# Reading a nanobody interface, one substitution at a time

The target is the ChlI/MoxR AAA lid domain-containing protein from Acidobacteriota, possibly only one domain of it; MoxR proteins belong to the AAA+ ATPase family.

Target sequence: MTQIRVDDSLLDYIMAIVEATRHSEFLPIGVSPRGSIALRRAAQALAYYEGRDYCIPDDIKRLVLPVLAHRVIVSSKYSSPHKRSDEAEAILAEILRNIEVPL

The binder is a nanobody, a single antibody domain that meets its target mainly through three loops, CDR1, CDR2 and CDR3.

Starting binder sequence: QVQLVESGGGLVQAGGSLRLSCAASGFDFDYYIMHWYRQAPGKEREWVAAIFVGSGFTHYADSVKGRFTISRDNAKNTVYLQMNSLKPEDTAVYYCNVMDLETEDSDDEYWGQGTQVTVSS

Modelled complex:
């Protein structure tokens, strides 16, 4: 099995995203350590599907919502009962926009 | 114990369609990917399609894009592969696979026994 490289800067990026979810006023329950592992491994899988032996920042960016949105809890104070999934995605997208992408 | 049971394989004429199913049980992963792989006689196993649990994010090998669709029934924990416009080169044993994303252990993938698909010209 070919090992997919994840540079330290990308690991830092993942952790910045996860940390931001844990400090968001909109997310009383943010991303757990299991979620950070899952995001890294999902990014490695995506690199593999695309024929690469290394991850790039876009692998992380594309997977934040698909991997994490169902694993955070949105504050009932800021959400309607009908649209919590959409609101989780919007909150995570805003977090992602505010974190510097490594080069 | 993780169990994956494929079904729906068979003989079909070129240009035809088949729908494969994979019934999955025996795990409670919160984060996982389900895959289809295939292996033709004398060839290495190749990845065909993936679906990420939760969101339904999907990805396909170039050789099947536009012809195959992976989907999932969340209620039944069942994954499907709709195969349209089949070609003789699609002939292979098709394997269902689950990859656990929550572990860094080397034993993070689980495989079914496979179902044969044969496409005649």
């Amino acid at each position: 099995m070919t090992q997919i490289r994840v540079d330290d800067s990308l690991l830092d990026y993942i952790m910045a995203i996860v940390e931001a979810t844990r400090h968001s006023e909109f997310l009383p329950i943010g991303v757990s350590p299991r979620g950070s592992i899952a995001l890294r491994r999902a990014a490695q899988a995506l690199a593999y599907y695309e024929g690469r032996d290394y991850c790039i920042p876009d692998d992380i960016k594309r997977l934040v919502l698909p991997v994490l949105a169902h694993r955070v809890i949105v504050s009932s104070k800021y959400s309607s009962p009908h649209k919590r999934s959409d609101e989780a995605e919007a909150i995570l997208a805003e977090i992602l926009r505010n974190i510097e992408v490594p080069l | 114990q993780v169990q994956l049971v494929e079904s729906g394989g068979g003989l079909v004429q070129a240009g035809g369609s088949l729908r494969l199913s994979c019934a999955a049980s025996g795990f409670d992963f919160d984060y996982y990917i389900m895959h289809w792989y295939r292996q033709a006689p004398g060839k290495e196993r190749e990845w065909v399609a993936a679906i990420f649990v939760g969101s339904g994010f999907t990805h396909y090998a170039d050789s099947v894009k536009g012809r195959f669709t992976i989907s999932r029934d969340n209620a039944k924990n069942t994954v499907y592969l709709q195969m349209n416009s089949l070609k003789p080169e699609d002939t292979a044993v098709y394997y269902c696979n689950v990859m656990d994303l929550e572990t860094e252990d080397s034993d993070d993938e689980y495989w079914g026994q496979g179902t044969q698909v044969t496409v005649s010209s």

Residues are numbered straight along each chain, not by an antibody scheme. The structures and the binding effects described here are all computed; plausible as they may be, none has been measured.

## The site and the starting interface

The binder sits on a mostly helical face of the target with two characters. One part is rich in positive charge: Arg34, Arg40, Arg41 and Arg71. The other is more nonpolar, with Ala38, Ala42, Leu46, Tyr49, Leu63 and Pro66 among its residues.

The starting binder addresses both. In CDR3, Glu102, Glu104 and Asp108 form salt bridges with target Arg34, Arg40 and Arg41, while Leu101 lies against Ala38, Arg41 and Ala42. In CDR1, Asp30 pairs with Arg34, and Tyr31 covers the ground between Arg34 and Arg71. In CDR2, Phe52, Phe57 and His59 line the nonpolar side. Framework Trp47 and CDR1 His35 both meet Tyr49.

Each mutant below is compared with the best design so far, which at first is the starting binder.

## The middle of CDR2

The first mutant carries F52L, in the middle of CDR2. F52L makes predicted binding stronger, and the mutant becomes the best design so far. Phe52 rested on target Ala42, Tyr49 and Leu63; Leu52 turns to Pro66 and Val67 instead. The smaller side chain stays nonpolar, which probably suits these nonpolar neighbors.

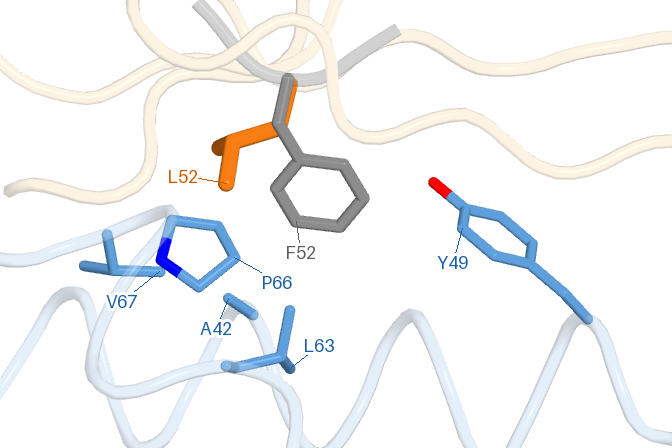
Close-up of F52L, with the old side chain in gray, the new one in orange and target residues Ala42, Tyr49, Leu63, Pro66 and Val67 in blue. Here and below, any dashes link polar atoms that lie close in one sampled model; the description keeps to bonds found in a majority of the models.

## CDR3 over the arginines

The next mutant tests M99F, early in CDR3. Predicted binding of the target by this binder after M99F deteriorates sharply, so the best design so far stays. Met99 only grazes target Arg41, whereas Phe99 lies against Met1. The added contact does not explain the loss; perhaps the rigid aromatic ring is harder to accommodate here than flexible methionine.

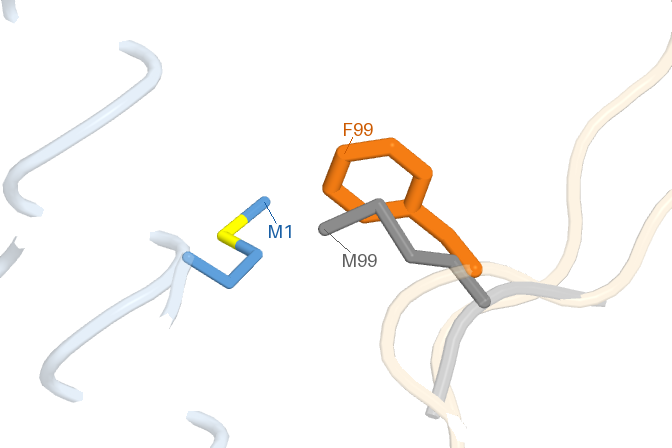
Close-up of M99F, with the old binder laid onto the new pose and target residue Met1 drawn.

E102L comes next, in the center of CDR3. It seems that E102L, when placed in the best design so far, is unfavorable to predicted binding, and it is not kept. Glu102 forms a salt bridge with target Arg34; Leu102 merely rests against that arginine. Tyr31 of the binder also loses its contacts with Arg34 and Gly35. Losing a negative charge opposite a positive one is the likely reason.

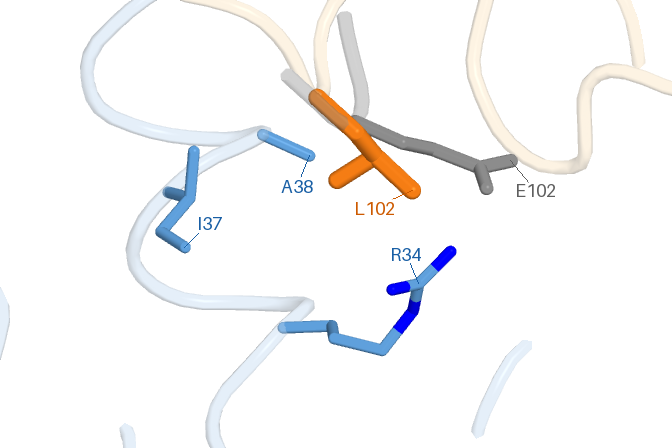
Close-up of E102L, with target residues Arg34, Ile37 and Ala38 drawn.

Beside it, the next substitution is L101F. L101F makes predicted binding much weaker, and the earlier design is retained. Leu101 nestles against target Ala38, Arg41 and Ala42. With Phe101 the model finds no placement it can trust, so there are no new contacts to interpret. The larger ring may simply be too big for this spot.

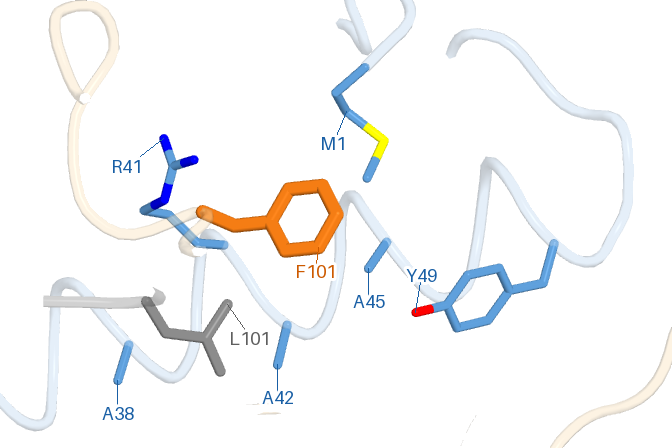
Close-up of L101F, with the mutant laid onto the earlier design's pose and target residues Met1, Ala38, Arg41, Ala42, Ala45 and Tyr49 drawn.

Position 99 is then revisited with M99I. Predicted binding after M99I deteriorates, and methionine stays in place. Ile99 touches target Arg41 as lightly as Met99 did, and the backbone of binder Asp100 even gains a hydrogen bond to Arg41. These contacts do not account for the poorer result.

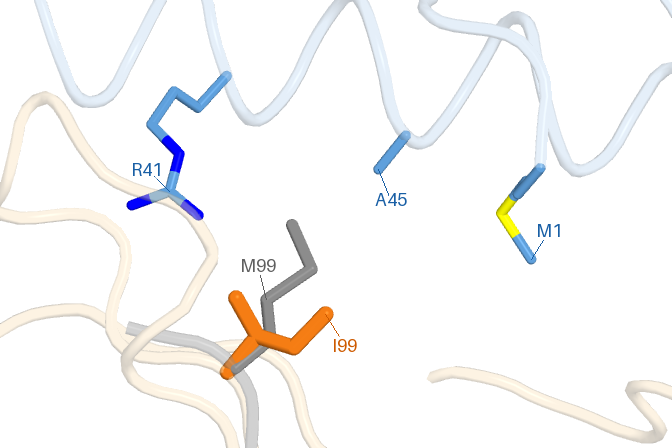
Close-up of M99I, with target residues Met1, Arg41 and Ala45 drawn.

## CDR2 and the neighboring core of CDR1

The next mutant carries V53Y, in CDR2 beside Leu52. It seems that V53Y, when placed in the best design so far, is strongly unfavorable to predicted binding, and it is dropped. Val53 has no lasting contact with the target, and the Tyr53 mutant yields no dependable pose. Tyrosine's bulk might disturb the loop, but the contacts cannot show this.

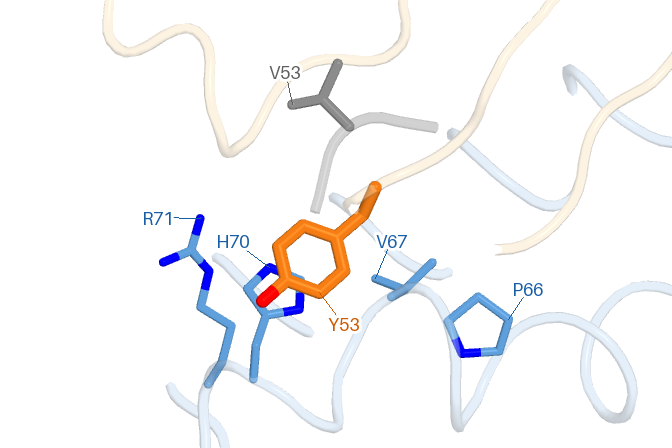
Close-up of V53Y, with the mutant laid onto the earlier design's pose and target residues Pro66, Val67, His70 and Arg71 drawn.

S55L follows, a little further along CDR2. S55L makes predicted binding weaker, so Ser55 remains. The serine side chain hydrogen-bonds to the backbone of target Pro66 and also touches that residue. Leu55 reaches Pro66 and Val67 but cannot make the hydrogen bond, a plausible cost. Elsewhere the changes are mixed: Leu52 gains Tyr49 and Glu102 gains a salt bridge with Arg71, while Asp30 loses its backbone hydrogen bond to Arg71 and Tyr31 loses Arg34 and Gly35.

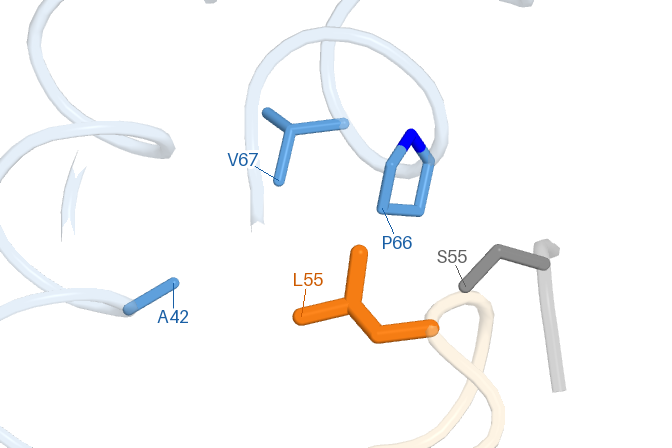
Close-up of S55L, with target residues Ala42, Pro66 and Val67 drawn.

In CDR1, the substitution is I33R. Predicted binding of the target by this binder after I33R deteriorates greatly, and the best design so far is unchanged. Ile33 lightly touches target Ala45 and Tyr49. No reliable pose emerges for Arg33. A charged side chain is probably poorly suited to these largely nonpolar surroundings.

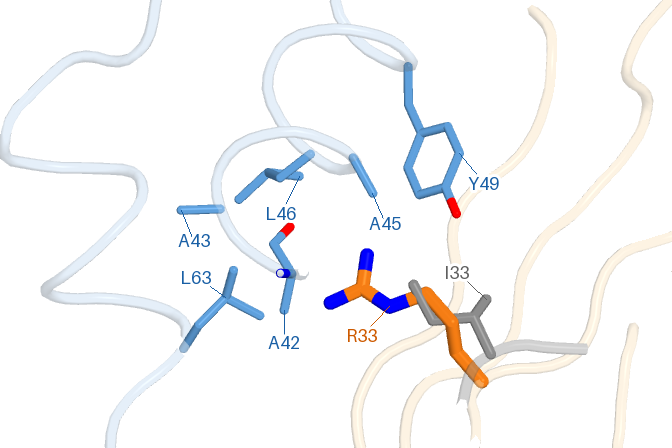
Close-up of I33R, with the mutant laid onto the earlier design's pose and target residues Ala42, Ala43, Ala45, Leu46, Tyr49 and Leu63 drawn.

F57Y returns to CDR2, near its far end. It seems that F57Y, when placed in the best design so far, is unfavorable to predicted binding, and phenylalanine is kept. Phe57 covers target Leu63 and Pro66. Tyr57 keeps both contacts and adds a hydrogen bond to Arg62, while binder His59 loses its contact with Glu50. The added polar group may sit less comfortably beside nonpolar residues, at a cost the new bond does not repay.

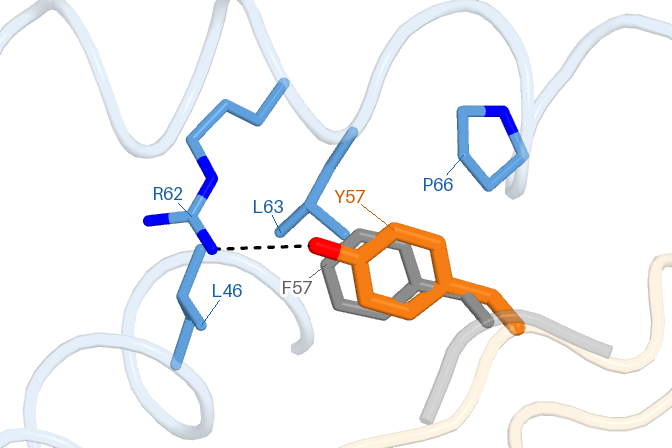
Close-up of F57Y, with target residues Leu46, Arg62, Leu63 and Pro66 drawn.

## CDR1, from its core to Arg71

The next mutant makes a gentler change at position 33, I33V. I33V makes predicted binding much weaker, and isoleucine stays. Val33 still brushes target Tyr49 but no longer Ala45. Asp30 also loses its backbone hydrogen bond to Arg71, and Tyr31 its contacts with Arg34 and Gly35. Valine is nonpolar too, so its smaller size may be what hurts.

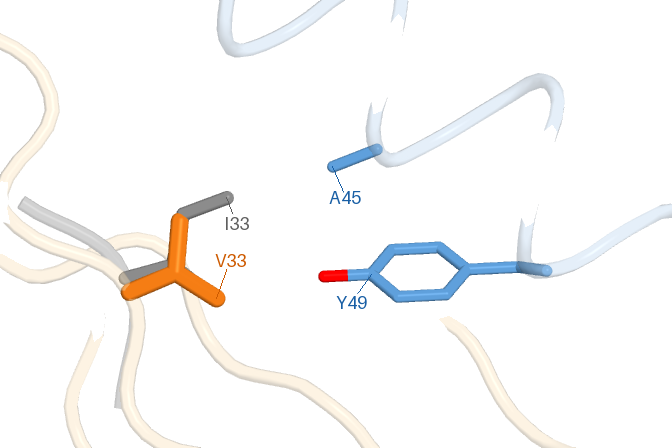
Close-up of I33V, with target residues Ala45 and Tyr49 drawn.

D30S changes the residue near the start of CDR1. Predicted binding after D30S deteriorates markedly, and Asp30 is retained. In the best design so far, the backbone of Asp30 hydrogen-bonds to target Arg71; for Ser30 the model offers no pose worth reading. Serine lacks aspartate's negative charge, which may matter so close to an arginine.

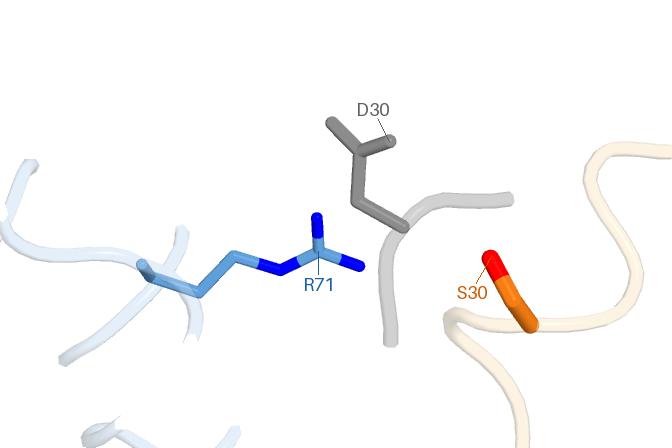
Close-up of D30S, with the mutant laid onto the earlier design's pose and target residue Arg71 drawn.

At the adjacent position, the substitution is Y31D. It seems that Y31D, when placed in the best design so far, is favorable to predicted binding, and this mutant becomes the new best. Tyr31 spread over target Arg34, Gly35, Ala38, Val67 and Arg71. Asp31 gives up most of that surface but forms a salt bridge with Arg71 and a hydrogen bond to His70. Opposite charges offer the simplest explanation.

Other contacts shift too. Met99 now lies against Arg41, the backbone of Asp100 hydrogen-bonds to Arg41, and Glu102 touches Arg71. Asp30 loses its backbone hydrogen bond, and Leu52 its contacts with Pro66 and Val67.

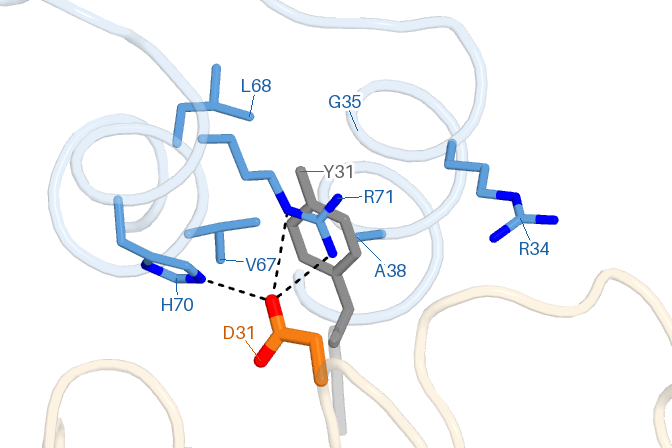
Close-up of Y31D, with target residues Arg34, Gly35, Ala38, Val67, Leu68, His70 and Arg71 drawn.

## CDR3 in the new setting

With Asp31 in place, position 99 is tested again with M99L. M99L makes predicted binding weaker, and it is not carried forward. Met99 rests against target Met1 and Arg41, but Leu99 only skims them. Binder Ser106 also loses contact with Thr2. Leucine's shorter reach is a reasonable explanation.

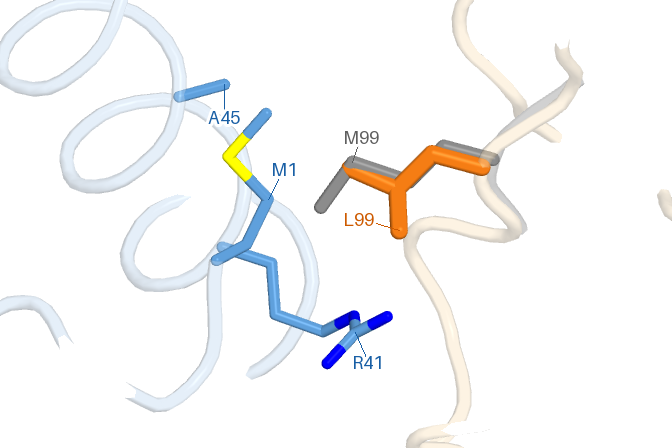
Close-up of M99L, with target residues Met1, Arg41 and Ala45 drawn.

E109F lies toward the end of CDR3. Predicted binding of the target by this binder after E109F deteriorates, so glutamate stays. Glu109 barely meets target Met1, and Phe109 has no lasting contact at all. Leu52 regains Pro66 and Glu104 gains a salt bridge with Arg40, but Asp31 no longer packs against Arg71, His59 loses Leu46 and Ser106 loses Thr2. This mixed picture does not identify a cause.

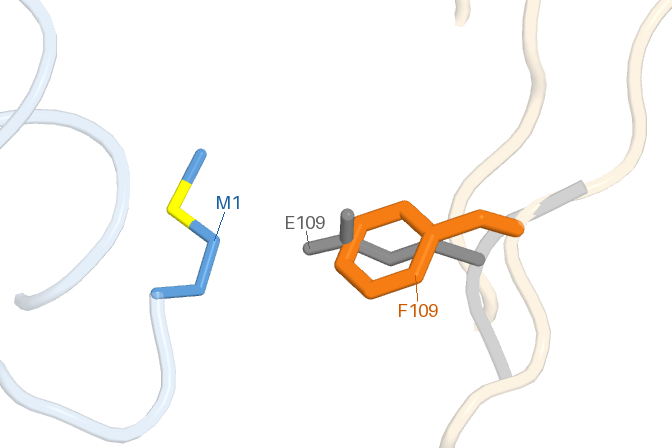
Close-up of E109F, with target residue Met1 drawn.

The next mutant shortens the side chain at position 101, with L101V. It seems that L101V, when placed in the best design so far, is highly unfavorable to predicted binding, and leucine is kept. Leu101 still sits against target Ala38, Arg41 and Ala42, while Val101 gives no trustworthy pose. Valine may be too small to fill the space leucine occupies.

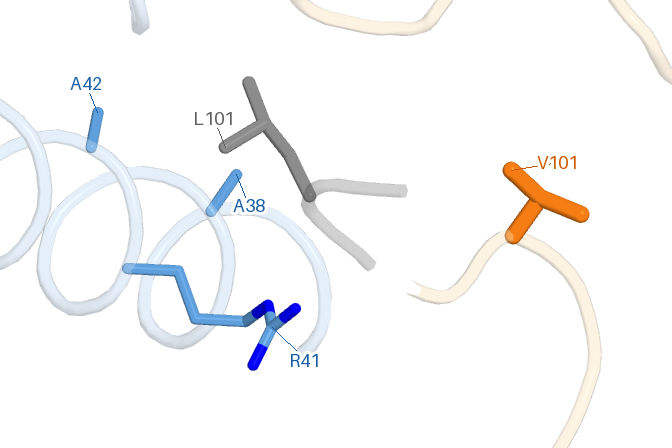
Close-up of L101V, with the mutant laid onto the earlier design's pose and target residues Ala38, Arg41 and Ala42 drawn.

## The tip of CDR2

The substitution here is G54V, between Val53 and Ser55. G54V makes predicted binding stronger, and it is carried forward. Gly54, which has no side chain, scarcely meets target His70; Val54 lies against it. His59 also gains a hydrogen bond to Glu50 and Met99 a contact with Ala45, while Ser106 loses Thr2. The added nonpolar surface probably helps.

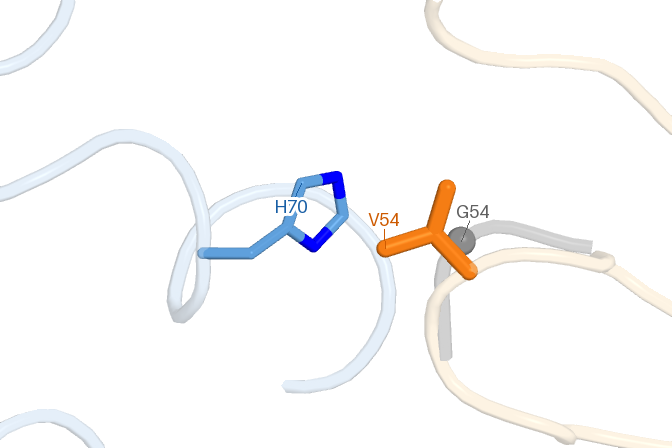
Close-up of G54V, with target residue His70 drawn.

## The resulting design

The overall best design carries F52L, Y31D and G54V together, and its predicted improvement over the starting binder is large.

Final binder sequence: QVQLVESGGGLVQAGGSLRLSCAASGFDFDDYIMHWYRQAPGKEREWVAAILVVSGFTHYADSVKGRFTISRDNAKNTVYLQMNSLKPEDTAVYYCNVMDLETEDSDDEYWGQGTQVTVSS

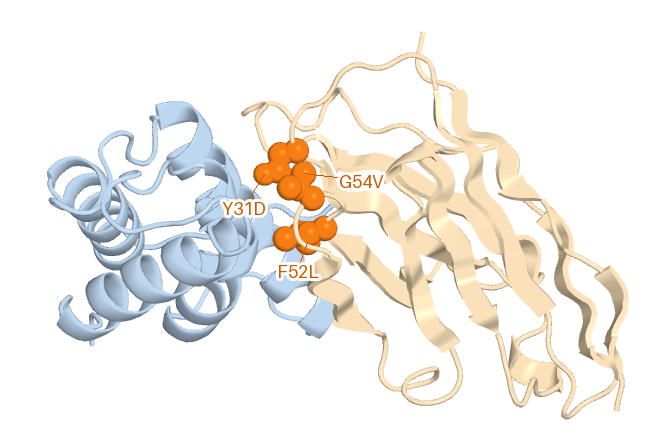
The whole final complex, with the target in pale blue, the binder in pale orange and the side chains that differ from the start shown as orange spheres.

## What this target wants from a binder

The predictions favor acidic side chains facing the target's arginines. Glu102 bridges Arg34 and Arg71 in the final model, Asp31 pairs with Arg71, and Glu104 pairs with Arg40. Replacing Glu102 with leucine costs predicted binding, and so does replacing Asp30 with serine, although Asp30 has no listed contact in the final model.

On the nonpolar side, fit seems to matter as much as character. Position 101 favors leucine over both phenylalanine and valine. Position 33 favors isoleucine over smaller valine and charged arginine. Position 57 favors phenylalanine over tyrosine, and position 99 favors methionine over phenylalanine, isoleucine and leucine, though the contacts only partly explain why.

In CDR2, the predictions favor leucine over phenylalanine at position 52, valine over glycine at position 54 and serine over leucine at position 55. Leu52 has no listed contact in the final model, so its benefit there remains unclear. His35, Trp47 and His59 all meet Tyr49, but no substitution tests them.

What to avoid, on this evidence, is giving up a negative charge near the arginines, putting a charge into the core around position 33, or assuming that one more contact or hydrogen bond must help.